# Designing a nanobody against an MbcA/ParS/Xre antitoxin family protein

The target is an MbcA/ParS/Xre antitoxin family protein from Alteromonas; the sequence shown may be one domain of it.

Target sequence: MRENHNIITSDGLAIELREFFENDEQLMNEWINTPLPILEGQKPAELFGNVEGREKLMHVLGLMKNGDTA

Starting nanobody, numbered sequentially along the chain: QVQLQESGGGLVQAGGSLRLSCAASGTISSIKAMGWYRQAPGKEREFVAAIIANVIIRYADSVKGRFTISRDNAKNTVYLQMNSLKPEDTAVYYCAVSKSNRLSVSSIDYWGQGTQVTVSS

Computed backbone of the complex, before any changes:
Amino acid sequence: MRENHNIITSDGLAIELREFFENDEQLMNEWINTPLPILEGQKPAELFGNVEGREKLMHVLGLMKNGDTA
Amino acid sequence: QVQLQESGGGLVQAGGSLRLSCAASGTISSIKAMGWYRQAPGKEREFVAAIIANVIIRYADSVKGRFTISRDNAKNTVYLQMNSLKPEDTAVYYCAVSKSNRLSVSSIDYWGQGTQVTVSS
């Protein structure tokens, strides 16, 4: 088990998104290209390029799984 | 085990407006889509509007531009603002939730009891 370096990779994030969207790639692609209020109008697609962005997206996905975002 | 509570239906003249509300409670952490369907006498239940993944909005062609779906960030409540109402919009309106991203009637996991909307000419 990794103890204190849980780095979120692009591939790891993509797996989590596909699981949430039930492998509906068209719906997932629509979501990643939708400006989100919780991201101050940024699109999820703009956040894949670095660890901080991917951490933010994993946080957003967690909120969605719990019914907290709208 | 989701409970849905609808409100806001009623009688209105053509050209008028109504706002429907639906609050979801219970085991809400698995809900991926919330929306509205309607059923007129003698017709099948049909899709009206939904929000998928909290931000992706879908409308039936017959209501696009007249109806607006929205969601309250503070709770699991969706609203349907219905403007420019026509007699053809007369129906029982049902709140619906799904644990999937699919919007077909067969994909809906929980239905509300319905609220009557009647649009007089």

Every structure and every outcome below is computed: modelled interfaces are ranked against one another, and no affinity has been measured.

## CDR2 at positions 56 and 54

Does I56->F make a better or a poorer predicted binder? I56 sits in CDR2 of the nanobody, where its greasy side chain rests against the target's L27, E30 and W31. The change keeps the position hydrophobic but puts a larger, aromatic ring there.

Prediction: the mutant is a poorer predicted binder than the starting sequence, which stays the parent sequence. The model no longer places the nanobody dependably, so contacts for F56 can't be read. A likely reason is size: phenylalanine is bulkier than isoleucine, and this spot may not have room for it.

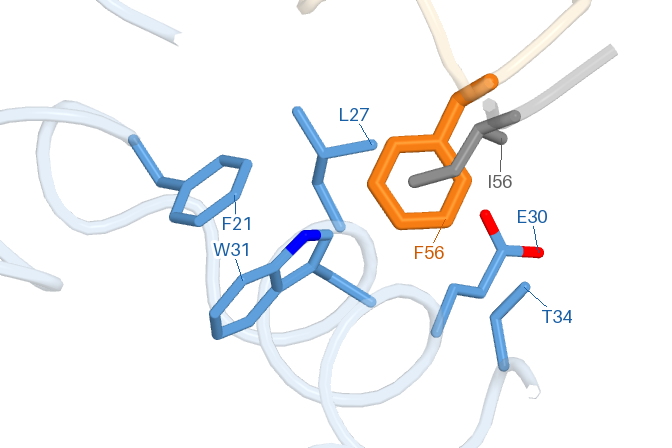
Close-up of I56->F, with the old side chain in gray, the new one in orange and the target's F21, L27, E30, W31 and T34 in blue. Here and below, any dashes link polar atoms that lie close in one sampled model; some don't hold up in repeat predictions, and the text doesn't count them.

What happens with N54->F, also in CDR2? In the parent sequence, N54 hydrogen-bonds to the target's T69 and sits against it. The change gives up a small polar side chain for a large aromatic one.

Prediction: the change is expected to enhance affinity, and F54 is carried forward into the parent sequence. The hydrogen bond to T69 is gone, but F54 now rests against the target's M64, G67 and T69. The broader hydrophobic contact, with M64 in particular, probably outweighs the lost polar one.

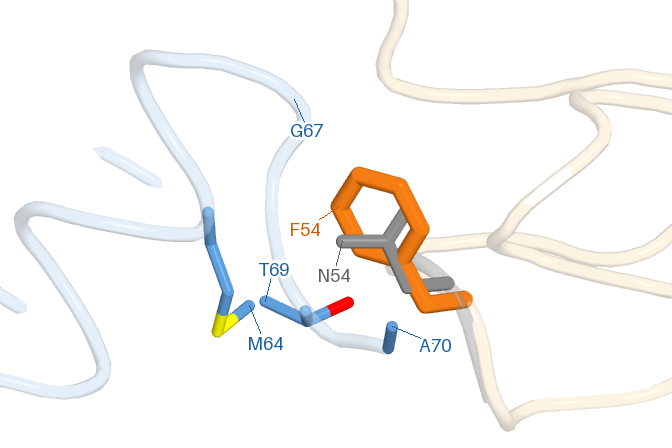
Close-up of N54->F beside the target's M64, G67, T69 and A70.

## CDR3 and the charged side of CDR2

How does N101->F, in CDR3, affect the modelled interface? N101 does several things in the parent sequence: its side chain hydrogen-bonds to the backbone of the target's F20, its own backbone hydrogen-bonds to the target's E22, and it leans on the target's L27.

Prediction: the modelled interface improves, and F101 joins the parent sequence. The new side chain lies against the target's F20, F21, E22 and L27. Elsewhere, the nanobody's K32 gains a salt bridge with the target's E22. An aromatic ring suits the hydrophobic F20, F21 and L27 better than a polar asparagine does, which likely accounts for some of the gain; the new salt bridge may add to it.

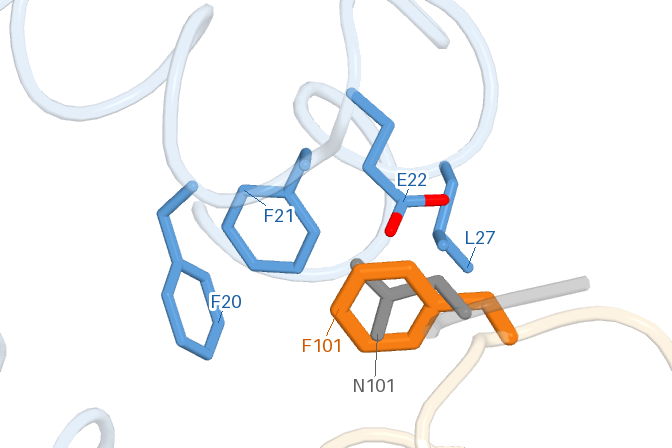
Close-up of N101->F beside the target's F20, F21, E22 and L27.

What does R58->N do? R58 lies in CDR2 and forms a salt bridge with the target's E30. Asparagine is still polar, but it is shorter and carries no charge.

Prediction: the effect is strongly negative, and R58 stays in the parent sequence. The modelled complex loses its definition, leaving no trustworthy contacts to describe for N58. The probable cause is the missing positive charge, without which E30 has no salt-bridge partner at this position.

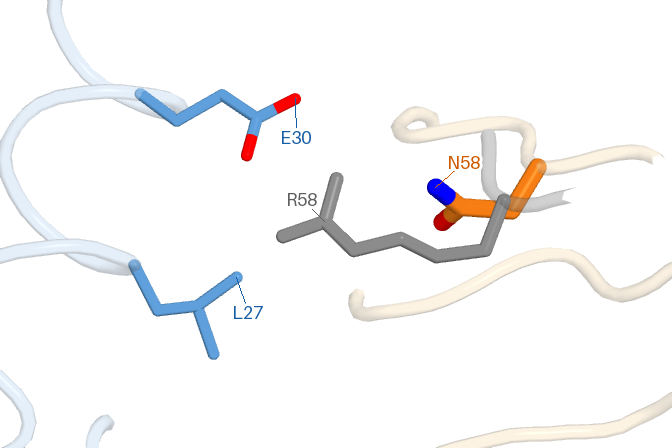
Close-up of R58->N beside the target's L27 and E30.

With phenylalanine now at position 101, how does F101->W compare? F101 touches the target's F20, F21, E22 and L27. Tryptophan is also aromatic, but larger, and it can form a hydrogen bond through its side chain.

Prediction: the mutant is a far poorer predicted binder, so the parent sequence keeps F101. On paper, W101 looks well placed: it touches the same four target residues and its side chain hydrogen-bonds to the backbone of F20 and F21. These contacts don't explain the large drop. The extra bulk may cost something that a contact list doesn't show, but that is only a guess.

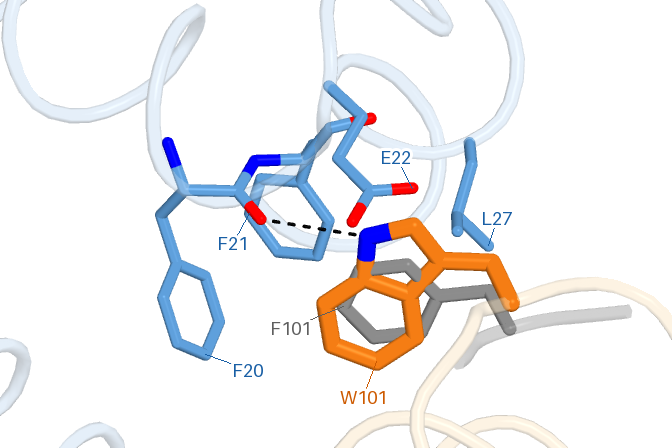
Close-up of F101->W beside the target's F20, F21, E22 and L27.

Can position 56 take a small polar residue, as in I56->S? In the parent sequence, I56 still sits against the target's L27, E30 and W31. Serine is much smaller and ends in a hydroxyl group.

Prediction: affinity is expected to fall sharply, and I56 stays. The model offers no reliable placement for this mutant, so what S56 might touch remains unknown. Serine offers little hydrophobic surface to L27 and W31, which is the likely problem.

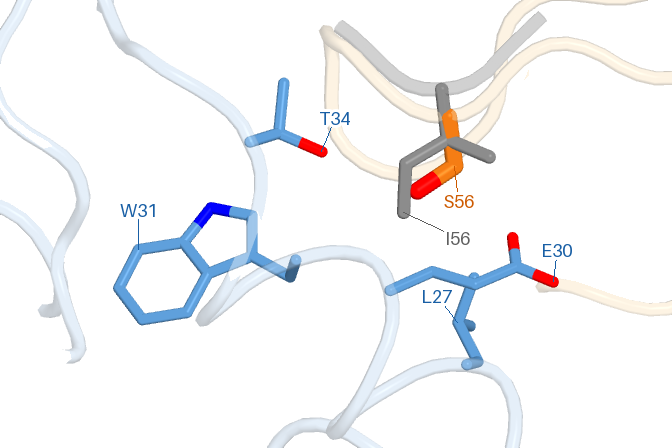
Close-up of I56->S beside the target's L27, E30, W31 and T34.

Is length enough at position 58? R58->M tests a long, flexible side chain that has no charge, in place of the arginine that forms a salt bridge with the target's E30.

Prediction: the modelled interface deteriorates badly, and the parent sequence is unchanged. Once again the predicted pose is too uncertain to yield contacts. Methionine can fill space but can't pair with a negative charge, so the result fits the idea that the charge of R58 matters here.

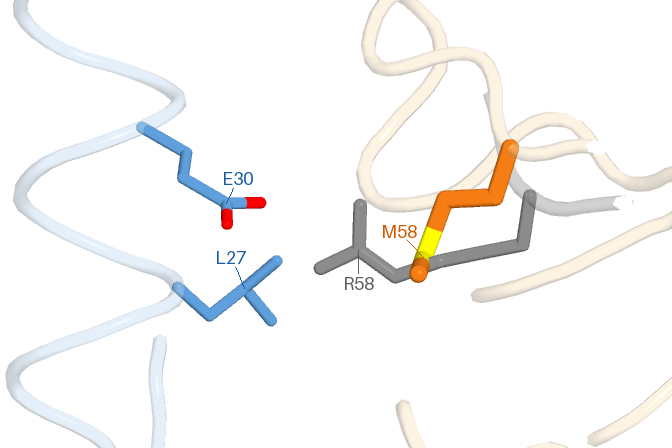
Close-up of R58->M beside the target's L27 and E30.

What if the side chain at position 58 is removed altogether? R58->G takes away the whole arginine, along with its salt bridge to the target's E30, and leaves glycine, the smallest residue.

Prediction: this is a much poorer predicted binder, and R58 is retained. No firm interface emerges from the model for G58. Like asparagine and methionine, glycine has no positive charge to offer E30, which is the simplest reading of the loss.

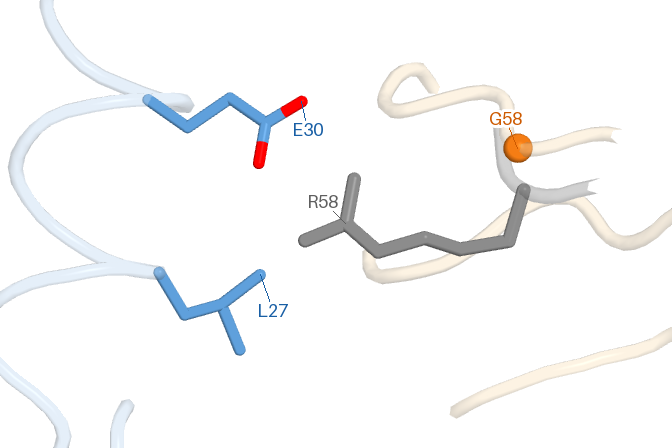
Close-up of R58->G beside the target's L27 and E30.

## CDR2 against L27, E30 and W31

How sensitive is position 52 to I52->V? I52, in CDR2, sits against the target's L27. Valine is also hydrophobic and branched, only slightly smaller.

Prediction: the mutant is expected to bind about as well as the parent sequence, which keeps I52. V52 still rests on L27. Swapping one compact hydrophobic side chain for another probably leaves this contact much as it was.

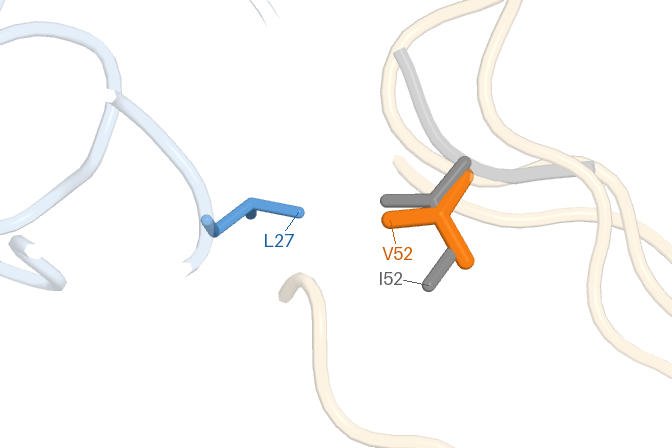
Close-up of I52->V beside the target's L27.

Would a positive charge help at position 56, close to the target's E30? I56->K replaces the isoleucine that touches L27, E30 and W31 with a long, charged lysine.

Prediction: the predicted effect is negative, and large, so I56 stays in the parent sequence. The mutant's position on the target can't be assigned with confidence, and no contacts can be credited to K56. A nearby glutamate evidently doesn't rescue the change in the model. Lysine's charge is likely a poor match for the hydrophobic L27 and W31.

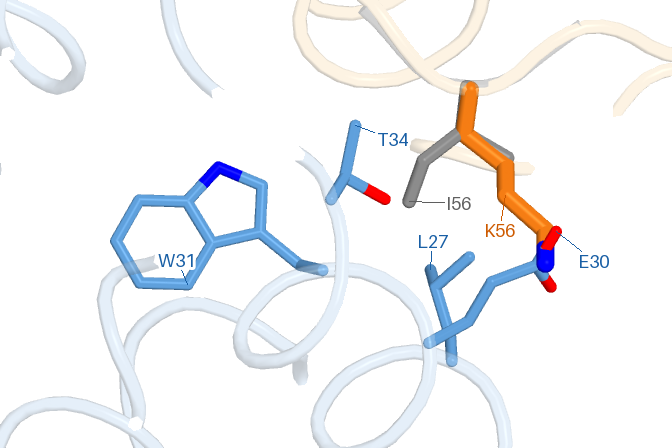
Close-up of I56->K, with the mutant laid onto the parent sequence's pose, beside the target's L27, E30, W31 and T34.

Does threonine do any better at position 56? I56->T keeps a branched side chain but makes it smaller and more polar than the isoleucine that meets the target's L27, E30 and W31.

Prediction: no, affinity is again expected to drop by a large margin, and I56 remains. The modelled pose is unreliable here too. Threonine brings a hydroxyl group and less hydrophobic surface, so it probably serves L27 and W31 less well than isoleucine.

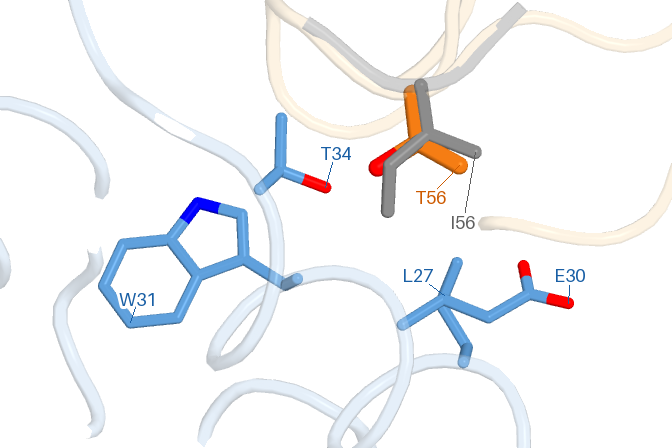
Close-up of I56->T beside the target's L27, E30, W31 and T34.

What about I52->L, back at the position that touches the target's L27? Leucine and isoleucine have the same atoms and are equally greasy in broad terms; they differ in where the side chain branches.

Prediction: the mutant is a better predicted binder, and L52 enters the parent sequence. Its listed contact is the same as before, with L27. The contacts therefore don't explain the gain. A better fit of the differently branched side chain is possible, but nothing here demonstrates it.

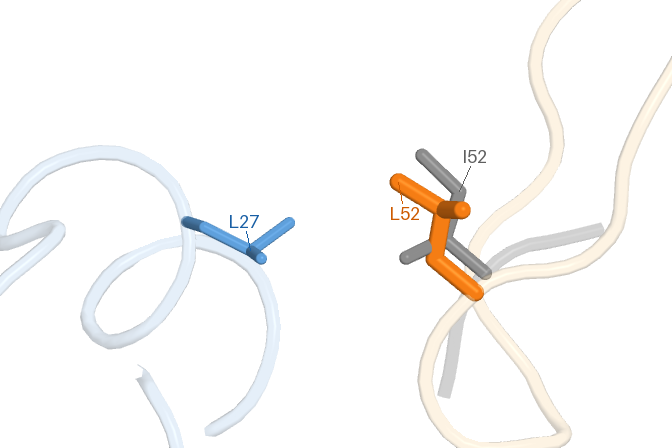
Close-up of I52->L beside the target's L27.

## CDR1 along K65, N66 and F20

What does S29->R bring to CDR1? S29 is a small polar residue that sits against the target's N66. Arginine is far longer and positively charged.

Prediction: there is no real change in expected affinity, and S29 stays. R29 keeps its contact with N66 and adds a hydrogen bond to it. That extra bond doesn't translate into a predicted gain, perhaps because N66 is neutral and gives arginine's charge no partner.

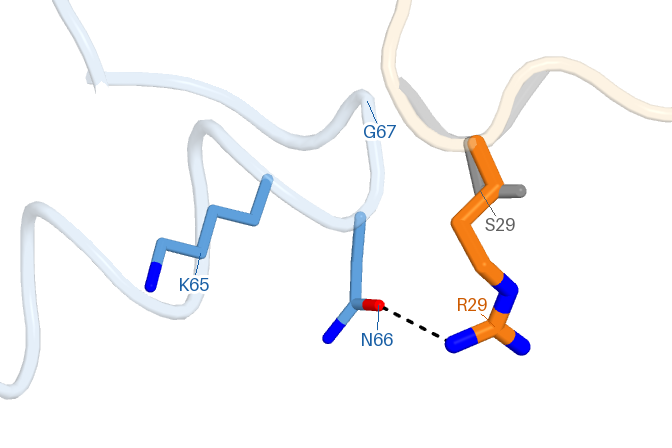
Close-up of S29->R beside the target's K65, N66 and G67.

Next door, how does S30->G fare? S30 meets the target through its backbone, which hydrogen-bonds with the backbone of the target's K65. Glycine removes the side chain but still has a backbone to offer.

Prediction: the modelled interface improves, and G30 is carried forward. The backbone hydrogen bond with K65 is kept, and the nanobody's I28 now touches the target's G67. Since the listed contact of S30 never relied on its side chain, losing that side chain plausibly costs little; the new I28 contact may contribute to the gain.

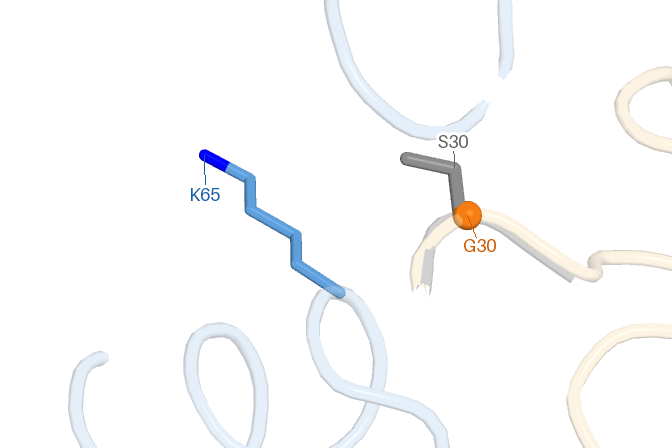
Close-up of S30->G beside the target's K65.

Can the charge at position 32 be reversed, as in K32->E? In the parent sequence, the side chain of K32 hydrogen-bonds to the backbone of the target's F20, lies against F20 and forms a salt bridge with the target's E22.

Prediction: the mutant is a far poorer predicted binder, and K32 stays. The model can't settle on a pose, so no contacts are assigned to E32. Charge gives the likely reason: a glutamate here can't form a salt bridge with E22, and two negative charges repel.

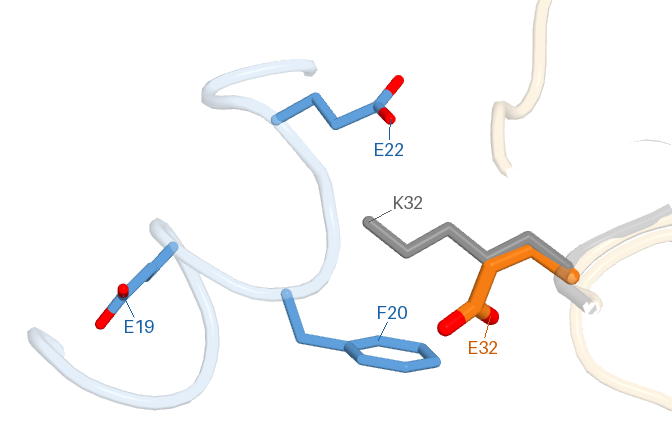
Close-up of K32->E, with the mutant laid onto the parent sequence's pose, beside the target's E19, F20 and E22.

## The loops around M64 to T69

Does a still larger aromatic residue suit position 54? F54->W, in CDR2, starts from a phenylalanine that rests against the target's M64, G67 and T69.

Prediction: affinity is expected to be reduced, and the parent sequence keeps F54. W54 touches the same three target residues, and the nanobody's R71 even gains a hydrogen bond to T69. The contacts don't account for the poorer result. Tryptophan's greater size may fit less comfortably, though the model's contact list doesn't establish that.

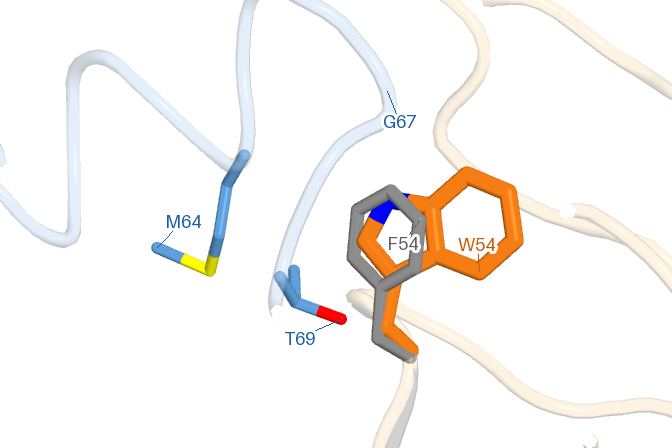
Close-up of F54->W beside the target's M64, G67 and T69.

Is a hydrophobic residue of use at position 29? S29->V, in CDR1, replaces the serine that sits against the target's N66 with a side chain that can't hydrogen-bond.

Prediction: the mutant comes out level with the parent sequence, and S29 is kept. V29 makes only glancing contact with the target's K65 and N66. Both neighbors are polar, so valine probably has little to gain from them, while the serine contact it replaces seems to be worth little as well.

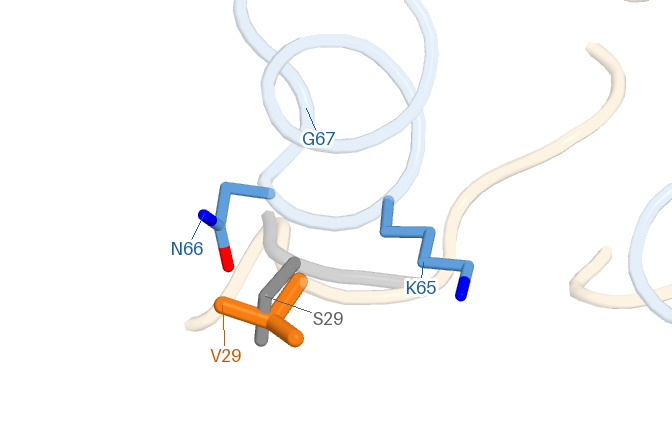
Close-up of S29->V beside the target's K65, N66 and G67.

What does I28->Q do, one position earlier in CDR1? I28 touches the target's G67. Glutamine swaps its hydrophobic side chain for a longer polar one.

Prediction: the two sequences are expected to bind about equally well, and I28 stays in the parent sequence. Q28 still touches G67, although the nanobody's S29 loses its contact with N66. Glycine has no side chain to reward either a greasy or a polar partner, which may be why the swap matters so little.

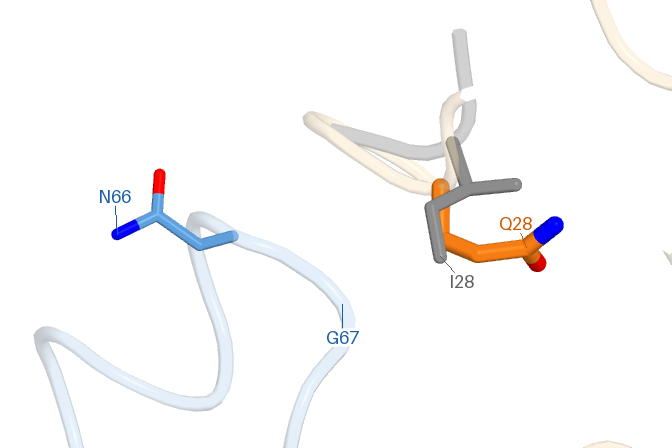
Close-up of I28->Q beside the target's N66 and G67.

## The overall best design

The best predicted binder carries N54->F, N101->F, I52->L and S30->G together. It is a far better predicted binder than the starting nanobody, and its modelled interface is a confident one.

Best design: QVQLQESGGGLVQAGGSLRLSCAASGTISGIKAMGWYRQAPGKEREFVAAILAFVIIRYADSVKGRFTISRDNAKNTVYLQMNSLKPEDTAVYYCAVSKSFRLSVSSIDYWGQGTQVTVSS

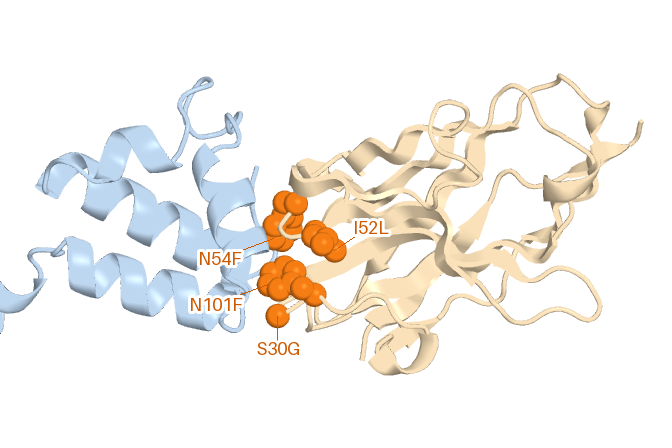
The whole complex of the best design, with the target in pale blue, the nanobody in pale orange and the side chains that differ from the start as orange spheres.

## What this target wants from a binder

The predictions favor a hydrophobic center flanked by positive charges. In CDR2, position 56 faces the target's L27, E30 and W31, and isoleucine is the preferred residue there. Phenylalanine is predicted to be worse, and serine, threonine and lysine much worse, so both extra bulk and polarity are best avoided. Position 52, against L27, is more forgiving: valine matches isoleucine, and leucine is favored over it, for reasons the contacts don't reveal.

Aromatic side chains help at two places, but only phenylalanine does so in these predictions. At position 54 it covers M64, G67 and T69 better than asparagine; at position 101, in CDR3, it meets F20, F21, E22 and L27. Tryptophan is predicted to be poorer at 54 and far poorer at 101 despite keeping those contacts, so a good contact list alone is no guarantee.

The target's acidic residues call for positive partners. R58 pairs with E30, and each uncharged replacement tried there is predicted to be much worse. K32 pairs with E22 and also holds F20, and reversing its charge is strongly disfavored. Whether lysine could replace R58, or arginine K32, is untested.

The rest of CDR1 appears to be the more tolerant edge. Positions 28 and 29 accept quite different side chains with little predicted effect, so they are unlikely places to find a large gain. Position 30 favors glycine over serine, with its backbone hydrogen bond to K65 preserved. A53, against F21, and V55, against T34 and L36, also belong to the modelled interface, but with no variants at either position, their side-chain preferences remain open.